# Designing a nanobody against a nuclear transport factor 2 family protein

The target is a nuclear transport factor 2 family protein from Alphaproteobacteria.

Target sequence: MRAEEYEARLRDAMLRGAVTELDELLSDDLIFTNQDGMRLSKSDDLAAHASGMLKIHTLDNCGAPEFRHLADATVVRIETEVTGSFDGQPFSGFFAYTRIWHREDERWKIIAGHCSPVTSGR

Starting nanobody, numbered sequentially: QVQLAESGGGLVQPGGSLRLSCSASGGFFLFATMGWYRQAPGKQRELVASITRGDNPTTNYADSVKGRFTISRDNVEKRVYLEMNNLKPEDTAVYYCNARVFFIDYWGQGTQVTVSS

Computed backbone of the complex, before any changes:
Amino acid sequence: MRAEEYEARLRDAMLRGAVTELDELLSDDLIFTNQDGMRLSKSDDLAAHASGMLKIHTLDNCGAPEFRHLADATVVRIETEVTGSFDGQPFSGFFAYTRIWHREDERWKIIAGHCSPVTSGR
Amino acid sequence: QVQLAESGGGLVQPGGSLRLSCSASGGFFLFATMGWYRQAPGKQRELVASITRGDNPTTNYADSVKGRFTISRDNVEKRVYLEMNNLKPEDTAVYYCNARVFFIDYWGQGTQVTVSS
């Protein structure tokens, strides 16, 4: 698996709000913990993009991503600066993500993720 | 334009009950973690209860209200509720409805709850 390519597809899909592509990249069994410690399903994650209210303007990697490759999985850790708007109101933040890509048949999908705010380097 | 509006506050005797309601005007509600905060005179605003968005919401409560207060949400009517039972004088405060979406906080204007003999 070329984790950099899948991560680039994810980033591009988020920037475009491409719900069909996001649906292909996320496992139906997704377990995601957001920046507030809340457990979200795949459908919870997709709904904001599908509504048109969420717009992601930039997703800039902060430093080199870290990868750990297993037989049927790849763990990714990455720090990202995010800017966007929700309902026309701008937002920005820094986050550390851990994502687990898992092979499902002939495709790779995110089965788990965790997002923590980076204390401001804050 | 009012985005969150609280109601249901008032004066109640110790041991009494109140139900606070918060209505949201906008699509942000479905994507928000909803919460109730309170602030007594001379104290910091504190979280009372929160409830996450989505099909599998998780609730969280301050220790001081656990077992007495219940948060719930109605995603069709875009409302969040706080059922407050066995009220104590220490619960006297202005109660604020909050919605958090990404890094945006929406706040109501607050409703006064007074628990007094």
């Amino acid at each position: 698996m070329r984790a950099e390519e899948y991560e680039a597809r994810l980033r591009d899909a988020m920037l475009r709000g491409a719900v069909t592509e996001l649906d292909e990249l996320l496992s139906d069994d997704l377990i995601f913990t957001n920046q507030d410690g809340m457990r979200l399903s795949k459908s919870d994650d997709l709904a904001a993009h599908a509504s048109g209210m969420l717009k992601i303007h930039t997703l800039d990697n902060c430093g080199a991503p870290e990868f750990r490759h297993l037989a049927d999985a790849t763990v990714v850790r990455i720090e990202t600066e995010v800017t966007g708007s929700f309902d026309g109101q701008p937002f920005s933040g820094f986050f550390a993500y851990t994502r687990i890509w898992h092979r499902e048949d002939e495709r790779w999908k995110i089965i788990a993720g965790h997002c923590s705010p980076v204390t401001s380097g804050r | 334009q009012v985005q969150l509006a609280e109601s249901g506050g008032g004066l109640v005797q110790p041991g009494g009950s109140l139900r606070l309601s918060c209505s949201a005007s906008g699509g942000f509600f479905l994507f928000a973690t909803m919460g109730w905060y309170r602030q007594a005179p001379g104290k910091q605003r504190e979280l009372v209860a929160s409830i996450t968005r989505g099909d599998n919401p998780t609730t969280n409560y301050a220790d001081s209200v656990k077992g007495r207060f219940t948060i719930s949400r109605d995603n069709v009517e875009k409302r969040v509720y706080l059922e407050m039972n066995n009220l104590k004088p220490e619960d006297t405060a202005v109660y604020y409805c909050n919605a958090r979406v990404f890094f945006i906080d929406y706040w109501g204007q607050g409703t006064q709850v007074t628990v007094s003999s």

All structures and binding effects described here are computed, not measured.

## Step 1: Phe31 to Leu, Gly54 to Tyr

What happens when the nanobody's CDR1 gives up a ring and CDR2 gains one?

Result: The calculation disfavors the pair. Phe31 rests against the target's Ala47, Ala48, Ser51, Met53 and Phe86, while Gly54 grazes target Asp44. The variant has no reliable placement, so its contacts are unknown. Leucine may cover this largely nonpolar patch less well.

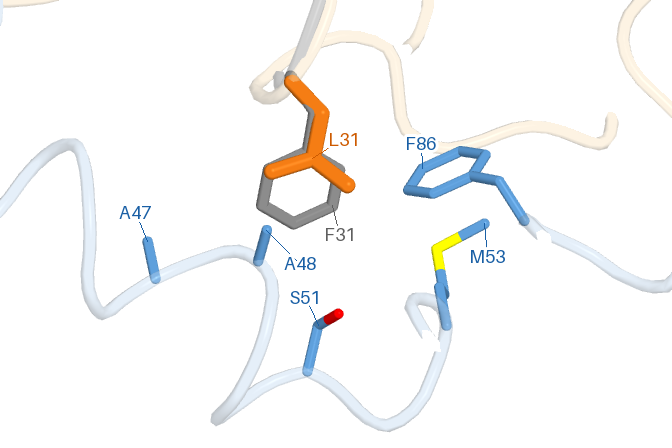
Phe31 to Leu, overlaid on the earlier pose by target Ala47, Met53 and Phe86, with the old side chain gray, the new orange and target residues blue. In every panel, a dashed line is a polar contact in that particular model; some don't hold up in repeat predictions, and the text doesn't count them.

## Step 2: Gly27 to Lys, Phe31 to Leu, Phe103 to Tyr

How does Leu31 fare with different companions?

Result: The modelled interaction gets weaker, and the binding position is uncertain. Gly27 originally brushes target Met53, and Phe103 in CDR3 lies against target Phe91, Ser92 and Phe95. A hydroxyl may suit those rings poorly, but Leu31 is also suspect.

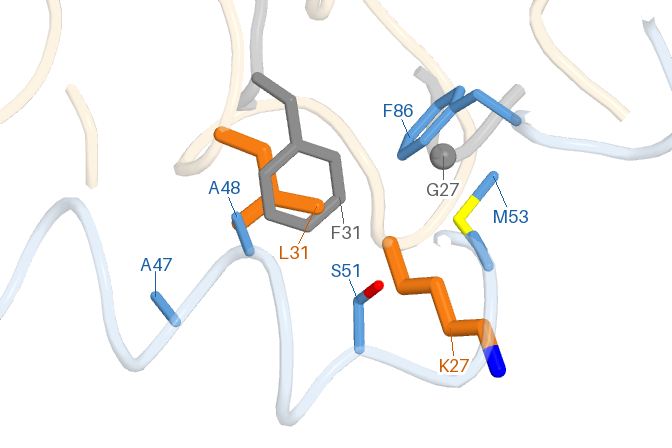
Phe31 to Leu and Gly27 to Lys near target Ala48, Met53 and Phe86.

## Step 3: Thr33 to Val, Arg53 to Val, Ile104 to Gln

What does one mutation in each CDR do?

Result: The trio is disfavored by the calculation, which finds no dependable pose. Thr33 only skims target Met38, so other losses may matter more. Valine cannot reproduce Arg53's hydrogen bond to the target's Asp44 backbone, and glutamine replaces Ile104's nonpolar contact with target Gln89 and Phe91.

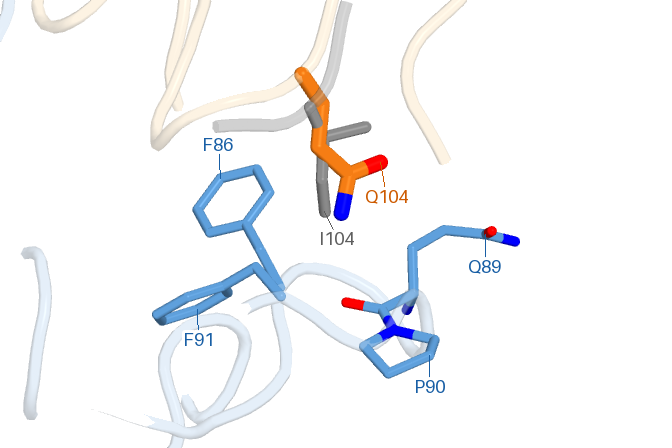
Ile104 to Gln near target Phe86, Gln89 and Phe91.

## Step 4: Ile104 to Asp, Tyr106 to Ala

How does a smaller, more acidic end to CDR3 perform?

Result: The modelled interaction weakens, with no trustworthy placement. Tyr106 has only glancing contact with target Phe86, Asp87 and Gln89. Aspartate at 104 may be the greater cost, since a charge beside target Phe91 would be hard to bury.

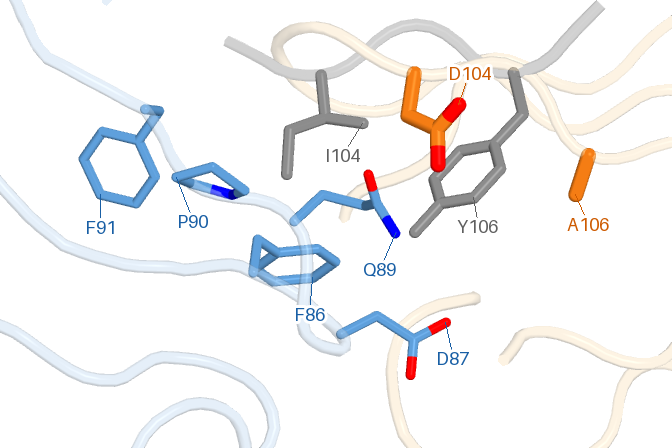
Ile104 to Asp and Tyr106 to Ala near target Phe86, Gln89 and Phe91.

## Step 5: Phe31 to Glu, Phe103 to Tyr

What if both phenylalanines become more polar?

Result: The calculation disfavors this variant and cannot place it reliably. The target patch around Ala48, Met53 and Phe86 offers glutamate no positive partner, though Tyr103 may contribute too.

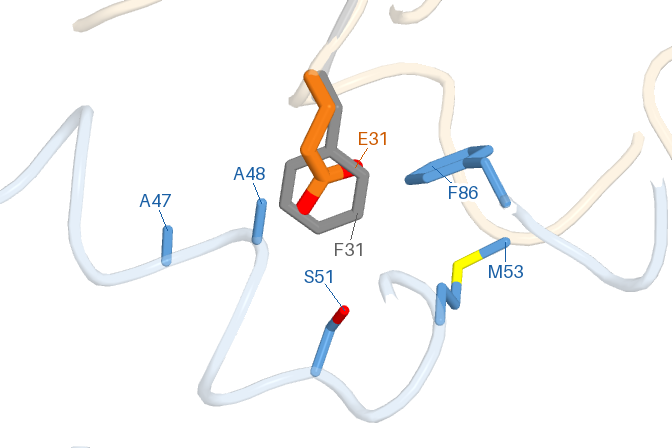
Phe31 to Glu, overlaid on the earlier pose by target Ala48, Met53 and Phe86.

## Step 6: Asp55 to Arg, Phe103 to Trp

What follows from a reversed charge in CDR2 and a larger ring in CDR3?

Result: The modelled interaction is weaker and its geometry uncertain. Asp55 has no lasting target contact to lose. Tryptophan may be too bulky beside target Phe91 and Phe95, but its effect is not isolated.

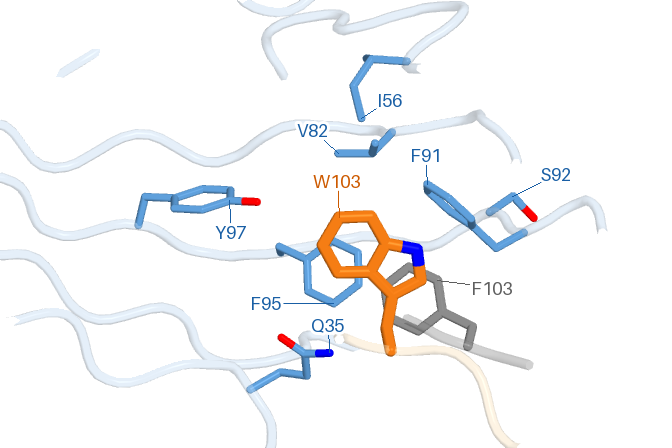
Phe103 to Trp near target Gln35, Phe91 and Phe95.

## Step 7: Gly27 to Lys, Thr33 to Ser

What do these CDR1 mutations do together?

Result: The modelled interaction is essentially unchanged, so the starting design remains the running best. Lys27 makes fuller contact with target Met53, and Ser33 still skims target Met38, but nanobody Thr52 loses touch with that methionine. Gain and loss may cancel.

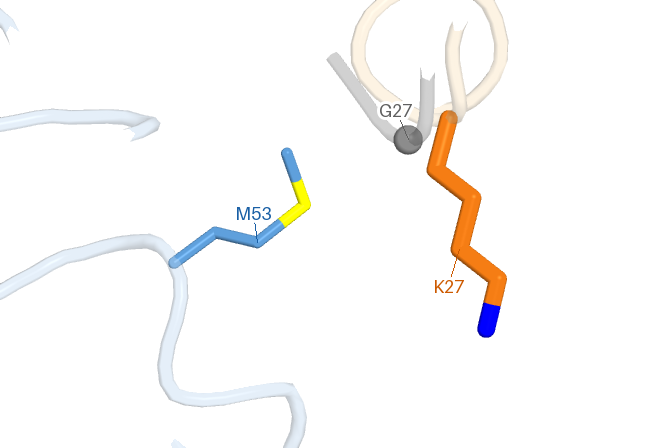
Gly27 to Lys beside target Met53.

## Step 8: Arg53 to Phe, Phe103 to Met

What if CDR2 gains a phenylalanine while CDR3 loses one?

Result: The calculation favors the pair, which becomes the running best. Arg53 contacted target Leu40 and Asp44. Phe53 gives up the hydrogen bond and covers target Met38 and Leu40, a natural match for a nonpolar ring.

Flexible Met103 keeps target Phe91 and Phe95, trading Ser92 for Gln35. Nanobody Asp55 also gains a hydrogen bond to target Ser43. Either mutation could drive the gain.

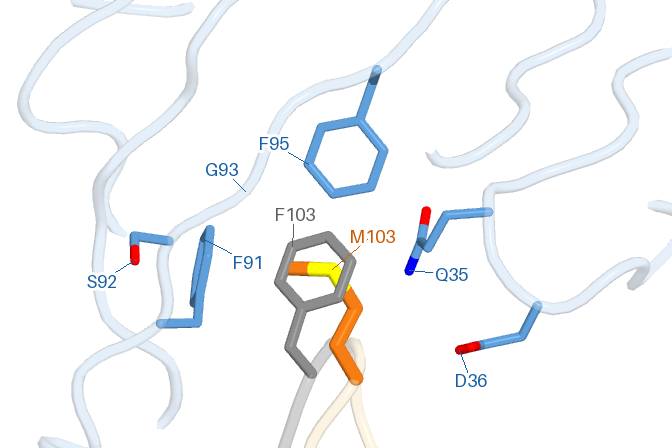
Phe103 to Met among target Gln35, Phe91 and Phe95.

## Step 9: Phe28 to Val, Phe102 to Tyr

Does trimming a CDR1 side chain while adding a CDR3 hydroxyl matter?

Result: The calculation shows no clear preference, and the running best stands. Phe28 grazed target Met53 and Phe86, whereas Val28 sits against Phe86 and Asp87. Tyr102 keeps target Leu54, Phe86 and Phe91 and adds Ala48. The extra contacts bring no evident benefit.

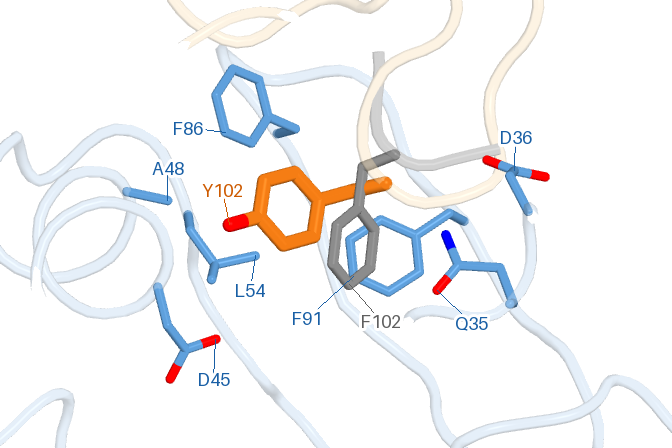
Phe102 to Tyr among target Ala48, Leu54, Phe86 and Phe91.

## Step 10: Arg100 to Lys, Val101 to Lys

How do neighboring lysines fare in CDR3?

Result: The modelled interaction gets much weaker, with no dependable pose. Arg100 forms a salt bridge with target Asp36, which lysine may not reproduce despite its charge. Lys101 also puts a charge where valine touched target Phe86.

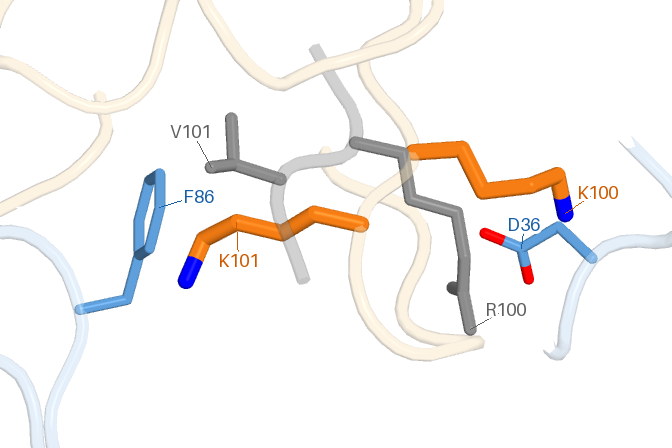
Arg100 to Lys and Val101 to Lys near target Asp36 and Phe86.

## Step 11: Phe28 to Val, Phe31 to Leu

What if both of these CDR1 rings become aliphatic?

Result: This pair is disfavored by the calculation, and its placement is unresolved. Val28 was tolerated in step 9, so suspicion falls on losing Phe31's broad contact around target Met53 and Phe86.

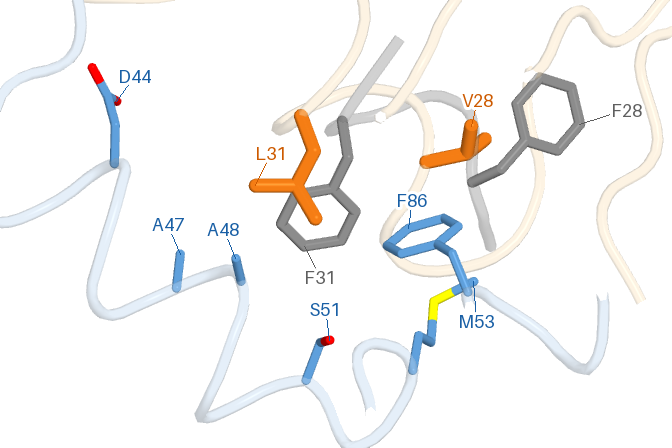
Phe28 to Val and Phe31 to Leu near target Ala48, Met53 and Phe86.

## Step 12: Thr33 to Pro, Arg100 to Asn

What do a rigid residue in CDR1 and a neutral one in CDR3 bring?

Result: The calculation strongly disfavors them and gives no reliable pose. Asparagine cannot form the salt bridge to target Asp36, and proline may distort the nanobody backbone near target Met38.

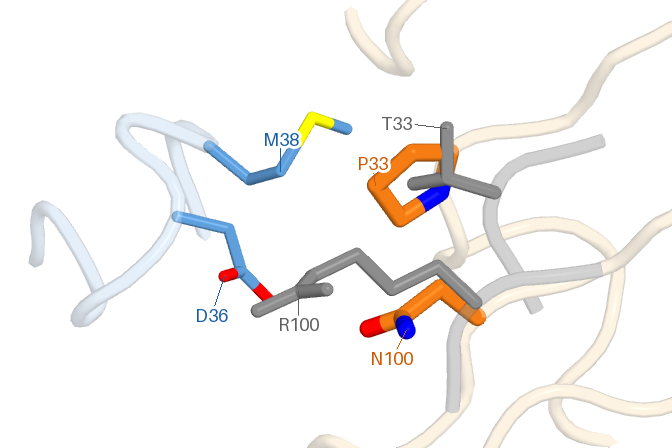
Thr33 to Pro and Arg100 to Asn near target Asp36 and Met38.

## Step 13: Phe102 to Tyr, Ile104 to Gly

How does Tyr102 fare with a glycine nearby?

Result: The modelled interaction weakens, leaving the pose uncertain. Since Tyr102 was tolerated earlier, glycine is the likelier cause. It removes the side chain resting on target Gln89 and may loosen CDR3.

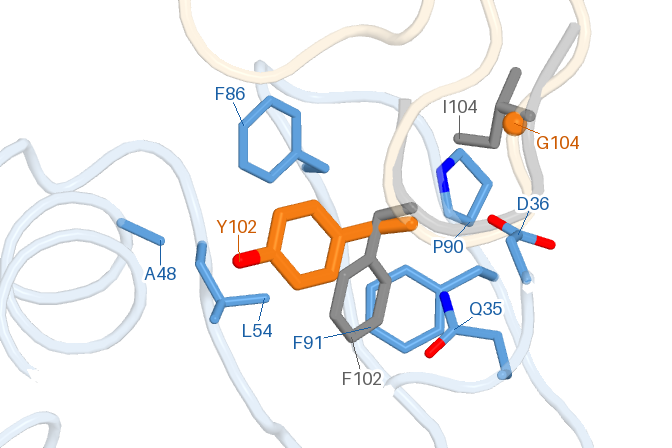
Phe102 to Tyr and Ile104 to Gly near target Leu54, Phe86 and Phe91.

## Step 14: Phe31 to Leu, Tyr106 to Arg

What does Leu31 do alongside an added positive charge?

Result: The variant is disfavored by the calculation, without a credible placement. Tyr106 only brushes target Gln89. Every variant lacking Phe31 has fared worse, suggesting its ring matters, although it is never mutated alone.

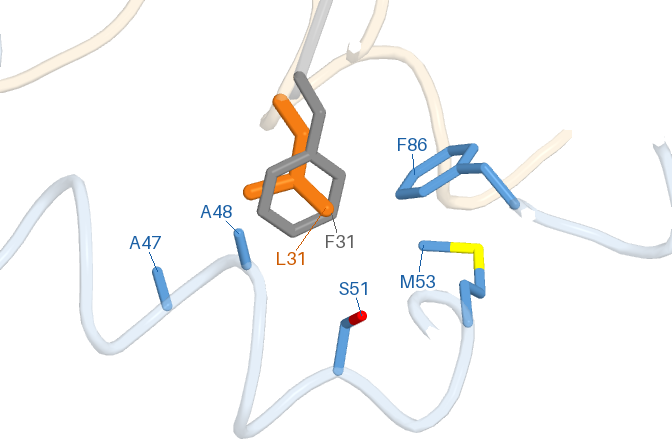
Phe31 to Leu near target Ala47, Ala48, Met53 and Phe86.

## Step 15: Asn56 to Gln, Val101 to Gly, Phe102 to Trp

What if CDR3 redistributes its bulk while a CDR2 amide lengthens?

Result: The modelled interaction gets much stronger, and all three mutations enter the running best. Trp102 keeps target Leu54 and Phe86, leaves Phe91, and reaches Met38, Leu40 and Ala48. Nanobody residues 102 and 103 both gain backbone hydrogen bonds to target Asp36.

Gly101 gives up valine's contact with target Phe86 and grazes Asp36 and Met38, perhaps letting the loop settle around the larger ring. Gln56, like the asparagine, makes no lasting contact.

Elsewhere, nanobody Phe28 gains target Phe86 and Phe53 gains Asp44, while Thr52 loses Met38. Arg100's salt bridge disappears too, so it is dispensable in this arrangement.

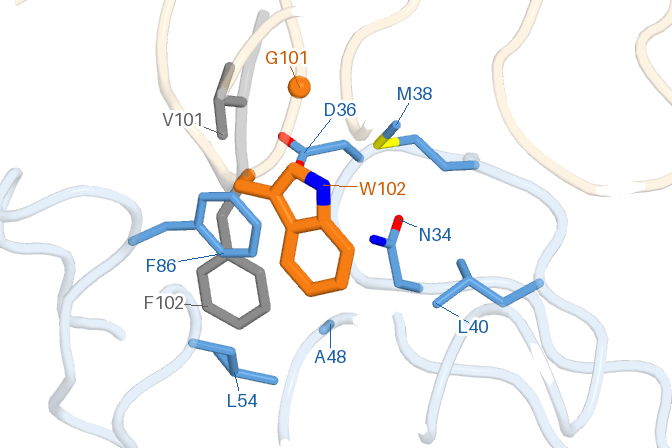
Val101 to Gly and Phe102 to Trp among target Asp36, Met38, Leu40, Leu54 and Phe86.

## Step 16: Phe53 to Glu, Tyr106 to Lys

What happens when two aromatic residues become charged?

Result: The calculation strongly disfavors the pair. Glu53 abandons the packing against target Met38 and Leu40 and sits near target Asp44, where like charges probably repel. Nanobody Phe28 loses target Phe86, and Asp55 loses its bond to target Ser43, though it also escapes Asp44's charge. Lys106's new hydrogen bond to target Gln89 does not compensate.

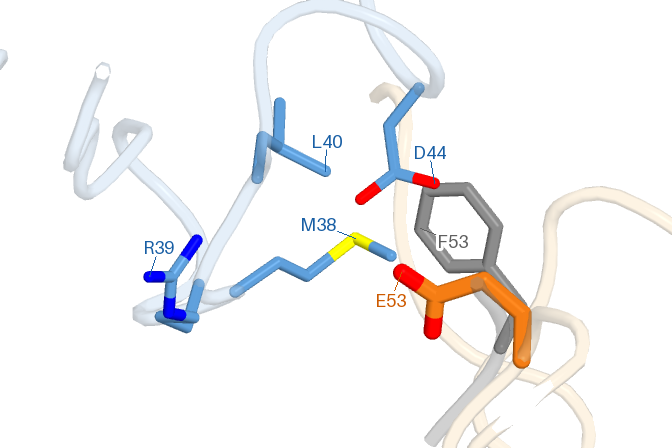
Phe53 to Glu near target Met38, Leu40 and Asp44.

## Step 17: Pro57 to Ile, Ile104 to Leu

What comes of replacing a CDR2 proline and reshaping a CDR3 side chain?

Result: The pair is favored by the calculation and becomes the running best. Leu104 touches target Phe86 and Gln89, as isoleucine did. Neither residue at 57 makes steady contact, but neighboring Gln56 gains a hydrogen bond to target Arg39, while Phe53 loses target Asp44. Removing proline may free the loop, though neither mutation is tested alone.

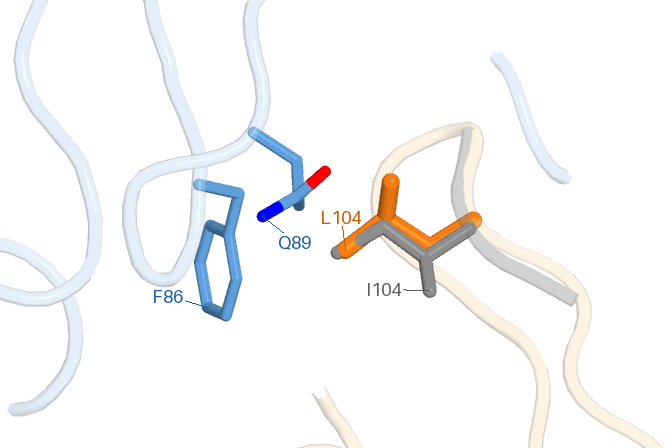
Ile104 to Leu beside target Phe86 and Gln89.

## What this target wants from a binder

The best design overall combines steps 8, 15 and 17. Its modelled interface is confident, and its predicted interaction is much stronger than the starting design's.

Final sequence: QVQLAESGGGLVQPGGSLRLSCSASGGFFLFATMGWYRQAPGKQRELVASITFGDQITTNYADSVKGRFTISRDNVEKRVYLEMNNLKPEDTAVYYCNARGWMLDYWGQGTQVTVSS

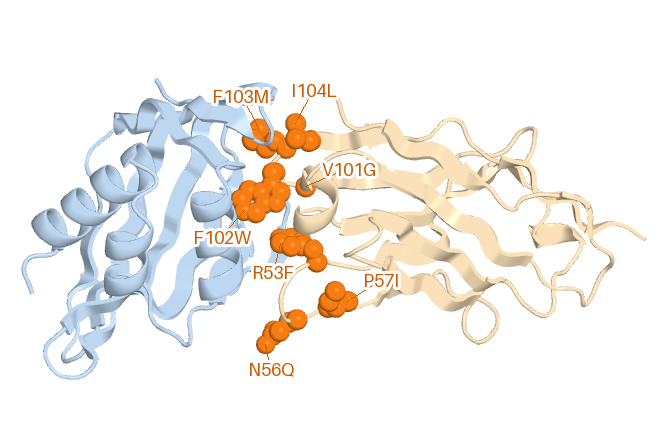
The final complex, with the target pale blue, the nanobody pale orange and side chains that differ from the start as orange spheres.

The predictions favor aromatic rings on the target's nonpolar surface: nanobody Phe31 on the Ala48, Met53 and Phe86 patch, Phe53 on Met38 and Leu40, and Trp102, paired with Gly101, reaching from Met38 to Phe86. They favor flexible, nonpolar Met103 against target Phe91 and Phe95, and aliphatic Leu104 against target Phe86 and Gln89.

Hydrogen bonds complete the modelled interface. The CDR3 backbone binds target Asp36, nanobody Asp55 binds Ser41 and Ser43 despite lying near acidic Asp44, and Gln56 binds Arg39.

The calculations argue against losing the ring at 31, an acid at 53, tyrosine or tryptophan at 103, and polar residues or glycine at 104. They also disfavor replacing Arg100 while it bridges to target Asp36. Because every step combines mutations, these single-position preferences remain inferences.